# Substitutions in a minibinder against an Idiomarina DUF3016 protein

The starting design is an 88-residue minibinder that sets three strands and a helix against a DUF3016 domain-containing protein from Idiomarina.

Target sequence: MRVQGILGTVLLAFSFSALAGTAEVSWKDVDSYTDIRPADGLKDRYQQKVMDNLTEHFQSLAEKLPEEQKLEITVTDVDLTGRLEPTFGRSTSNFVRIVREIDFPRMEFDYRLVGSAGEVLKEGQANVKNMSFNYDGLASRVRRNDLYFEEEMLTEWFEETLLNQPDE

Starting binder: GEYSLEIFQNNDGNLVFIFRRSDDDDGHDEWVIIFAPPPEVLEELEELVEVLIDIVRRIFPDISEDDIERFIRQMRQYGRAYIARLNQ

Folding the sequences together gives this model.
């Protein structure tokens, strides 16, 4: 009898809309990721927040796809921007995340773009990273959310890989 | 160099601290961004301030004590106003 690992594969909901594409994101073996770590004792809450936010971002990007196309993502690694440092507070083991200008995010995932008839339009493995940021407008960009750097990286991948598709 | 600090709460609810050093003749600014859960009581605010100042001293080892004191005042002013709004 074979025992399969039952680690946290999380299947998240979808968008809707008859006129837009959708995305489905799965998160495989999250405990093995390079850096999605929380401070002590709060691991599940922080990781779930990151996964929820990045899933929502993929879903938002997929709205740019033609109707009935579906983007299937299986995330296999995350290396968040910057690093965690624990706080030394007496009452908690919370942390802060420190981002310096030389830091950059990285993600690995498998993707499949599926058409309305169930055909695979494109698929592959992505190992994406953003190698540079500049200071201009940085405050306004990170005001939007904690994961600005990761989201920008994924937007660039999406536009390069799925929106600028070459003709047949 | 000249040091500045910008503080705000982002849409995810974290406090964001952007520390920057400017005045390099080549026009290159150094910065560090710190994302932190917001404090809910004054004791948590004081602990956060201590953590942030320790980080700032490591990253900007030549920072003056006057700049450090100014940053402490900025963080306390912001954090106390934030906590006061929670108690309304």
């Amino acid at each position: 009898m074979r025992v399969q690992g039952i680690l946290g594969t999380v299947l998240l909901a979808f968008s809707f809309s008859a006129l837009a594409g959708t995305a489905e994101v799965s998160w495989k073996d999250v405990d093995s990721y390079t850096d999605i770590r929380p401070a002590d004792g709060l691991k599940d809450r922080y990781q779930q927040k990151v996964m929820d936010n990045l899933t929502e971002h993929f879903q938002s990007l997929a709205e740019k796809l033609p109707e009935e196309q579906k983007l299937e993502i299986t995330v296999t690694d995350v290396d968040l921007t910057g690093r965690l440092e624990p706080t030394f507070g007496r009452s908690t083991s919370n942390f802060v995340r420190i981002v310096r200008e030389i830091d950059f995010p990285r993600m690995e995932f498998d993707y499949r773009l599926v058409g309305s008839a169930g055909e695979v339009l494109k698929e592959g493995q992505a190992n994406v990273k953003n190698m540079s940021f500049n200071y201009d407008g940085l405050a306004s960009r990170v005001r939007r959310n904690d994961l600005y750097f990761e989201e920008e990286m994924l937007t660039e991948w999406f536009e390069e890989t799925l929106l600028n598709q070459p003709d047949e | 160099g000249e040091y500045s600090l910008e503080i705000f709460q982002n849409n995810d609810g974290n406090l964001v601290f952007i520390f920057r050093r400017s005045d390099d003749d080549d026009g290159h600014d150094e910065w560090v961004i710190i994302f932190a859960p917001p404090p809910e009581v004054l004791e948590e605010l004081e602990e956060l301030v201590e953590v942030l100042i320790d980080i700032v001293r490591r990253i900007f080892p030549d920072i003056s004590e006057d700049d450090i004191e100014r940053f402490i005042r900025q963080m306390r002013q912001y954090g106390r106003a934030y906590i006061a709004r929670l108690n309304q």

Binder strand 3 pairs with a target strand, I33 and F35 making backbone hydrogen bonds to target V99 and R97. Binder F8, W31 and F35 cover a largely nonpolar surface that includes target V99, Y135, L138, A139 and V142. The binder's N10 to N14 segment makes polar contacts around target R143 to D146, while helix 1 reaches target E85, R90 and I98.

All structures and changes in binding here come from computation, not experiment. Each round modifies the parent, the best design so far.

## Round 1: A36L and L48E

With A36L and L48E, the design ranks about level with the parent, which is kept. Leucine at 36 rests against target V96, which alanine only grazed, while binder position 48 trades a faint contact with V96 for one with target S91. Gains and losses elsewhere may cancel.

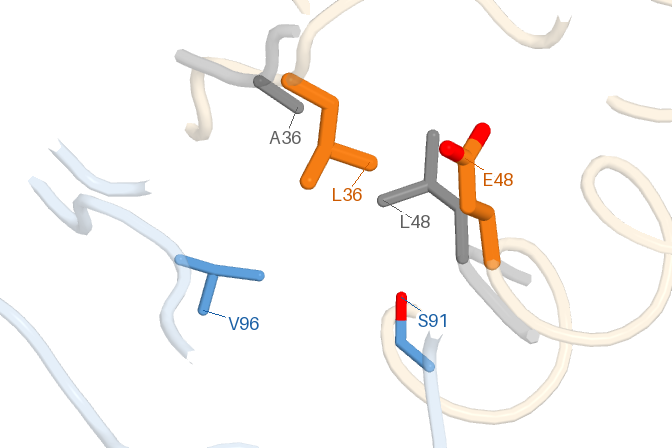
A36L and L48E near target S91 and V96, with old side chains gray, new ones orange and target residues blue. The close-ups each come from a single predicted structure, whose polar contacts are dashed; the text follows the consensus of the predictions, so the two can differ.

## Round 2: E6N and I33V

E6N with I33V is predicted to strengthen binding, and both carry forward. Binder position 6 sheds its charge and remains marginal, near target A139. V33 keeps the backbone bond to target V99 and the contact with L138, but gives up target F149, which binder F35 now reaches. The smaller valine may leave its aromatic neighbours room to settle, though either substitution could be responsible.

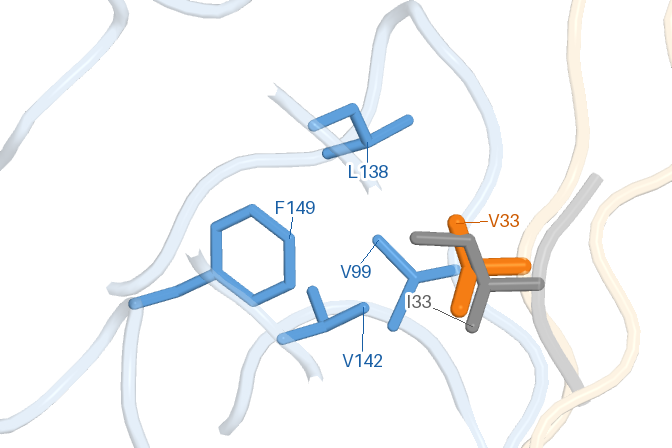
I33V among target V99, L138, V142 and F149.

## Round 3: D12S and D29N

Predicted binding is essentially unchanged by D12S and D29N, so the parent stays. Serine removes a negative charge from the binder loop beside target D146, but forfeits a hydrogen bond to that residue's backbone and contact with target N145. These effects plausibly offset each other. Binder N29 lies against target Y135 as the aspartate did.

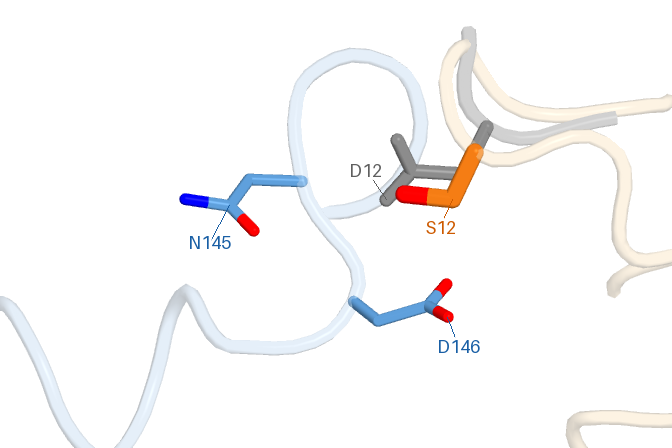
D12S beside target N145 and D146.

## Round 4: F8Y and V16T

The F8Y and V16T variant ranks far worse and is dropped. On strand 1, tyrosine retains target A139 and R143 but loses V142, which binder T16 now contacts more closely. Both substitutions bring a hydroxyl toward a nonpolar patch, where burying it is probably costly.

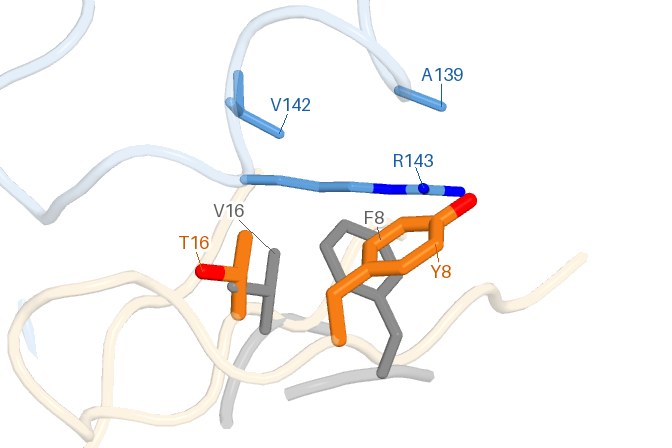
F8Y and V16T facing target A139, V142 and R143.

## Round 5: D29V and V33W

The modelled interface deteriorates sharply with D29V and V33W. Binder position 29 lets go of target Y135. W33 keeps the strand pairing and spreads over target V99, Y135, L138 and V142, yet binder N10 loses its packing against target R143, and binder D12 its bond to D146. The large ring may crowd the interface, so its extra contacts need not mean a better fit.

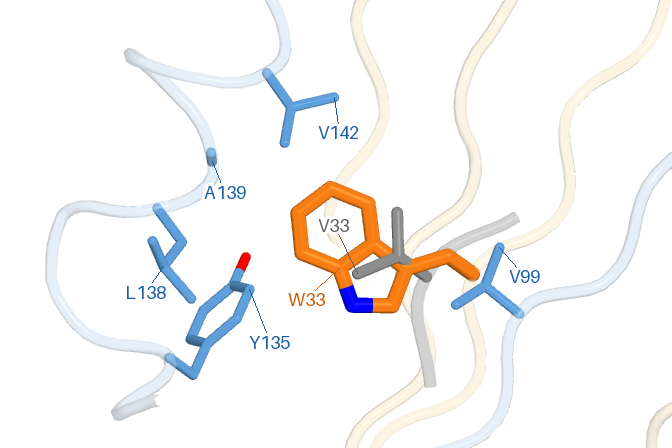
V33W with target V99, Y135, L138, A139 and V142.

## Round 6: F35H and I59M

Together, F35H and I59M are predicted to weaken binding. Histidine preserves the backbone bond to target R97 but loses phenylalanine's packing against R97, V142, D146 and F149. Binder M59 meets target R100 as isoleucine did. The smaller, more polar ring at 35 is therefore the likelier cause.

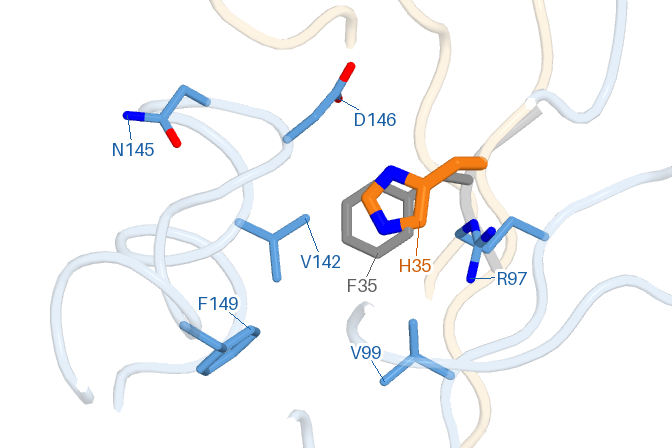
F35H among target R97, V142, D146 and F149.

## Round 7: N11S and V32A

N11S and V32A leave the design ranking far worse. Binder S11 still bonds to the backbone of target R143, but the binder shifts. Position 32, formerly against target R100, takes up the V99 backbone bond and L138 contact that belong to binder V33 in the parent. This suggests that strand 3 slips out of register, perhaps because alanine is too small to anchor it.

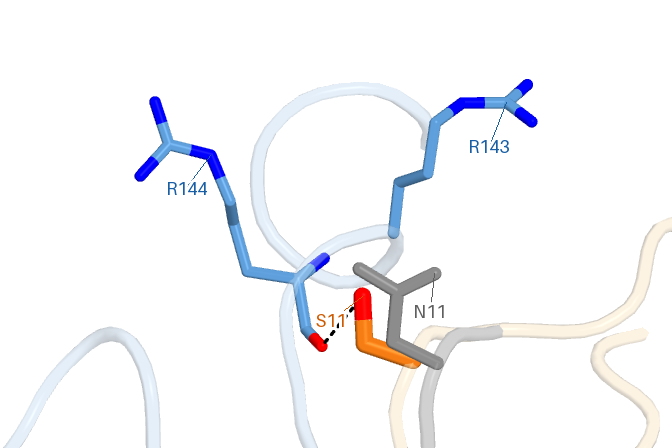
N11S next to target R143 and R144.

## Round 8: F8W and F35L

F8W plus F35L is predicted to impair binding severely. In the parent, both phenylalanines touch target V142, with F8 also on target A139 and R143 and F35 on F149. The variant cannot be placed reliably, so its contacts are unknown. Enlarging one ring while removing the other may spoil the fit.

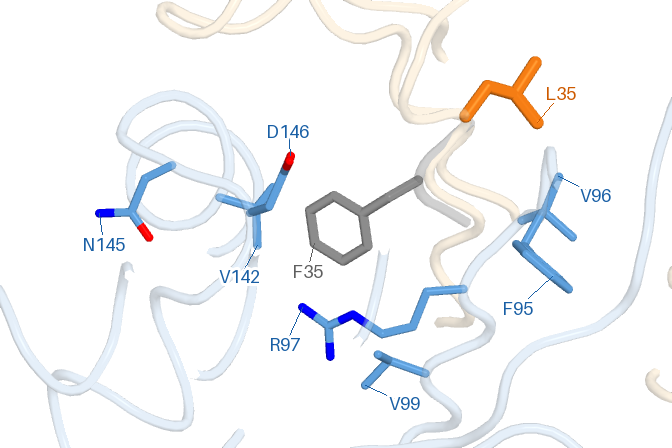
F35L, overlaid on the parent's pose, near target R97, V99, V142 and D146.

## Round 9: F8E and P37V

Introducing F8E and P37V is predicted to diminish binding greatly. Glutamate forms a salt bridge with target R143 but abandons A139 and V142, and valine loses proline's light contact with target N94 and F95. The charge pair seems a poor exchange for nonpolar burial, although removing proline may also loosen the binder loop.

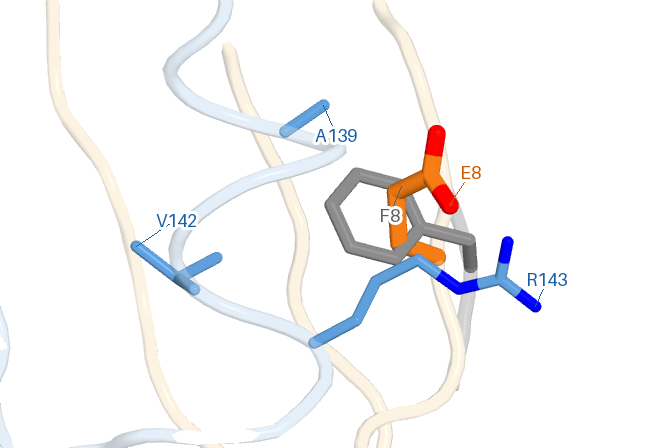
F8E opposite target A139, V142 and R143.

## Round 10: V16W and V33E

With V16W and V33E, the modelled interface deteriorates badly. E33 stays paired with target V99 but leaves L138, and W16 only brushes target D146, where valine brushed V142. The binder moves, breaking the backbone bond from its N11 to target R143. A charge in nonpolar surroundings and added bulk on strand 2 could each contribute.

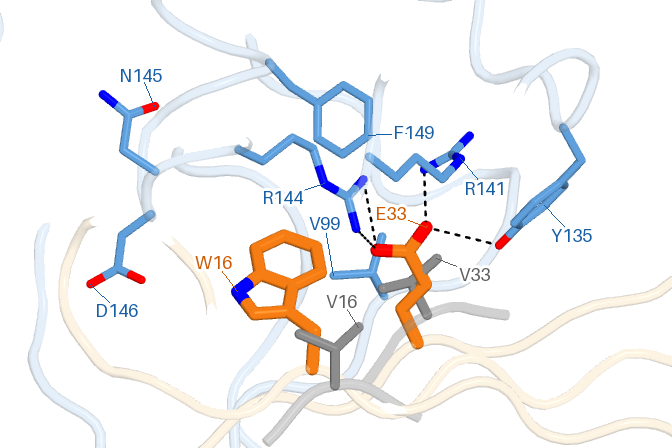
V33E and V16W with target V99, Y135, D146 and F149.

## Round 11: N10Y and E44F

The design carrying N10Y and E44F ranks far worse. No dependable binding pose emerges. In the parent, binder N10 hydrogen-bonds to target D146 and the backbone of V142, whereas binder E44 has no consistent contact. Tyrosine is probably too large to reproduce that compact polar arrangement.

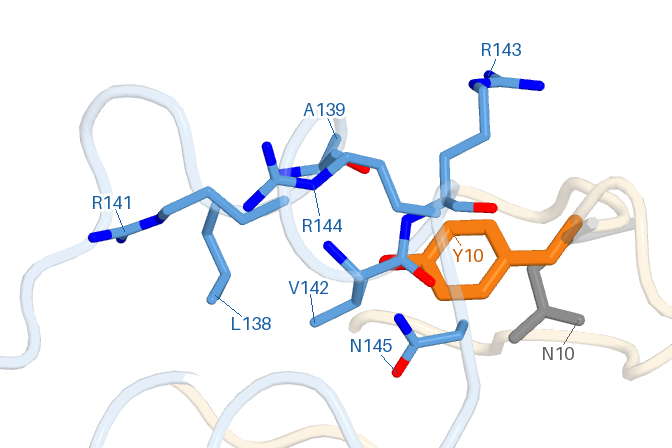
N10Y, superimposed on the parent's pose, beside target V142, R143, R144 and N145.

## Round 12: W31L and V33I

W31L and V33I are predicted to diminish binding. Binder W31 spans target V99, R100, E101, F133, Y135 and L138, with a backbone bond to E101; leucine keeps only Y135. I33 touches target F149 in place of L138. Losing the broad ring probably matters most, though restoring the starting isoleucine may add to the cost.

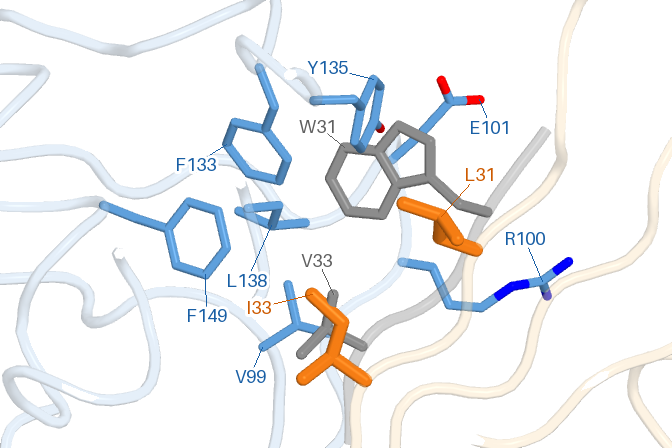
W31L and V33I against target V99, E101, Y135, L138 and F149.

## Round 13: V32L and E47Q

The modelled interface improves with V32L and E47Q, and this variant becomes the parent. Binder position 32 still lies against target R100, and position 47 against target F88. Elsewhere, binder D12 gains a salt bridge to target K49, while binder I34 loses target I98. The contacts do not clearly explain the gain.

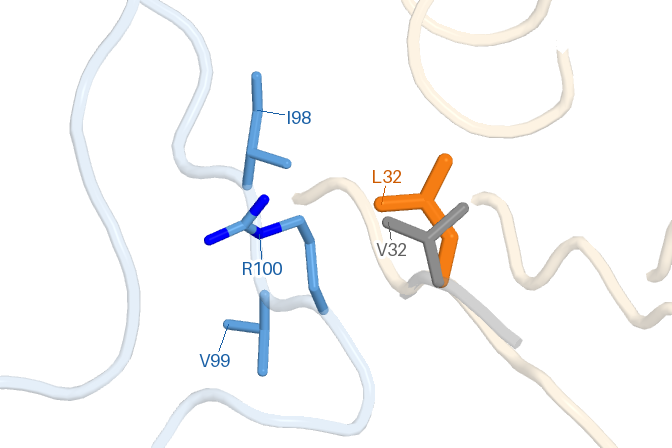
V32L alongside target I98, V99 and R100.

## Round 14: N11E and R20M

N11E with R20M ranks worse than the new parent. Binder E11 retains the backbone pairing with target R143 but lacks asparagine's hydrogen bond to the backbone of R144. Binder M20 sits on target Y135 as arginine did. The missing bond may matter, as may the binder's more negative charge.

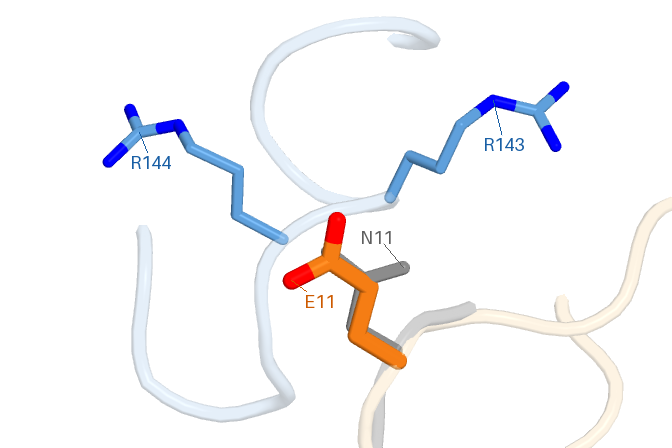
N11E beside target R143 and R144.

## Round 15: R20W and V33W

Combining R20W and V33W is predicted to weaken binding drastically. The parent's R20 and V33 contact target Y135 and L138 respectively, but the variant's placement is too uncertain to compare. Both designs with W33 fare far worse, which suggests limited room there, although neither tests it alone.

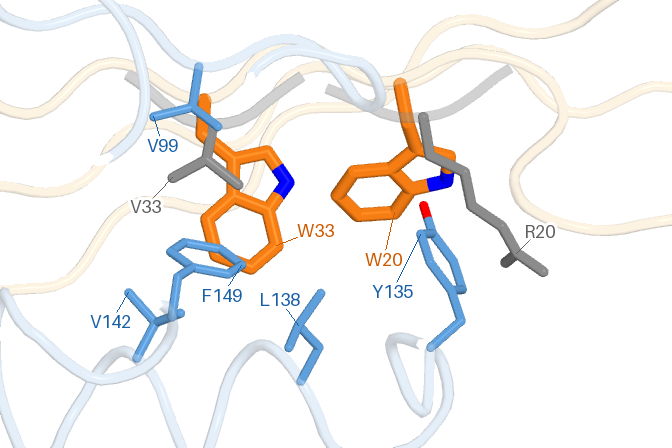
V33W and R20W near target V99, Y135, L138, V142 and F149.

## Round 16: N10D and P37S

N10D and P37S are predicted to impair binding heavily. Aspartate loses asparagine's hydrogen bonds to target V142 and D146, consistent with a side chain that cannot donate them, and the adjoining binder loop sheds contacts. S37 gains hydrogen bonds to target D40 and T92 but lacks proline's rigidity. Either change could underlie the decline.

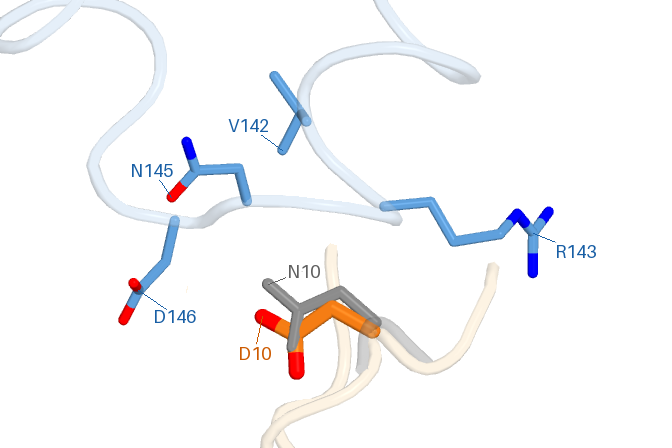
N10D with target V142, R143, N145 and D146.

## Round 17: N6I and N10D

Paired with N6I, N10D ranks about the same as the parent, which stays. Binder D10 again loses the hydrogen bonds and sits near the like charge of target D146, while I6 settles onto target A139. That nonpolar contact may compensate. Alternatively, P37S may account for much of the previous round's loss.

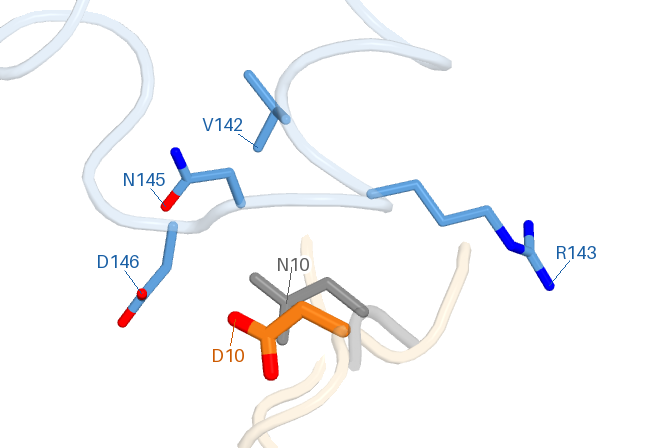
N10D facing target V142, R143, N145 and D146.

## Round 18: E30G and A36M

E30G and A36M are predicted to boost binding, and both are kept. Binder position 30 still only skims target E101, and methionine offers target V96 a longer nonpolar side chain than alanine did. Binder V16, I34 and P37 gain contacts with target V142, I98 and A39 respectively, while binder H28 loses its bond to E101 and V33 leaves L138. A broader resettling may explain the gain, which cannot be assigned to either substitution.

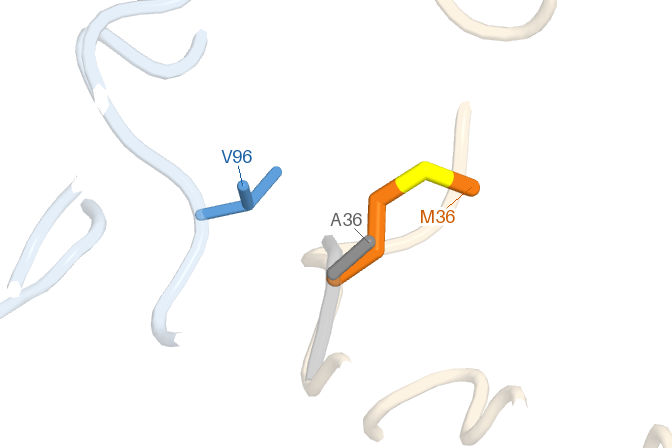
A36M beside target V96.

## The resulting design

The best design comes from round 18 and carries E6N, E30G, V32L, I33V, A36M and E47Q. It ranks far better than the start, and its interface is predicted with confidence.

Final binder: GEYSLNIFQNNDGNLVFIFRRSDDDDGHDGWLVIFMPPPEVLEELEQLVEVLIDIVRRIFPDISEDDIERFIRQMRQYGRAYIARLNQ

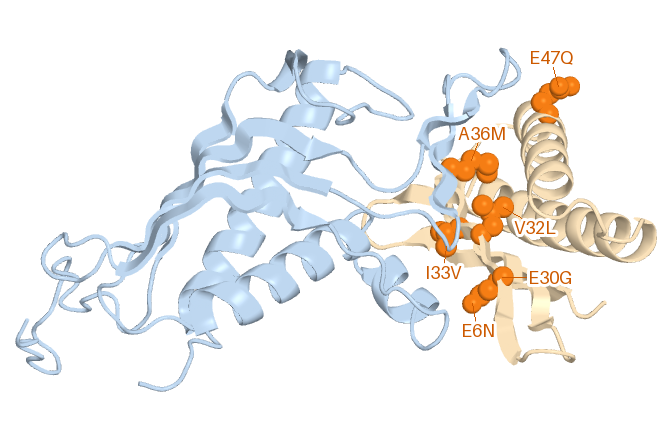
The whole complex, with the target pale blue, the binder pale orange and side chains that differ from the start as orange spheres.

## What this target wants from a binder

The predictions favor a binder strand paired with the backbone of target R97, V99 and E101, with side chains covering the nonpolar surface nearby. Because substitutions come in pairs, preferences at single positions are inferences. The favored binder has tryptophan at 31, phenylalanines at 8 and 35, and compact valines at 16 and 33. Its L32, I34 and M36 lie along target R100, I98 and V96.

Around this core, the models favor binder N10 and N11 hydrogen-bonding to the target's V142 to D146 stretch, and proline at 37. In the final model, binder D54 and R58 add salt bridges to target R90 and E85, though neither is tested.

The changes to avoid, by these predictions, are bulk or charge at binder position 33, a bulky or polar residue at 16, alanine at 32, and replacement of the anchoring aromatics or P37. A new salt bridge or hydrogen bond does not by itself signal better predicted binding, especially when established packing is lost.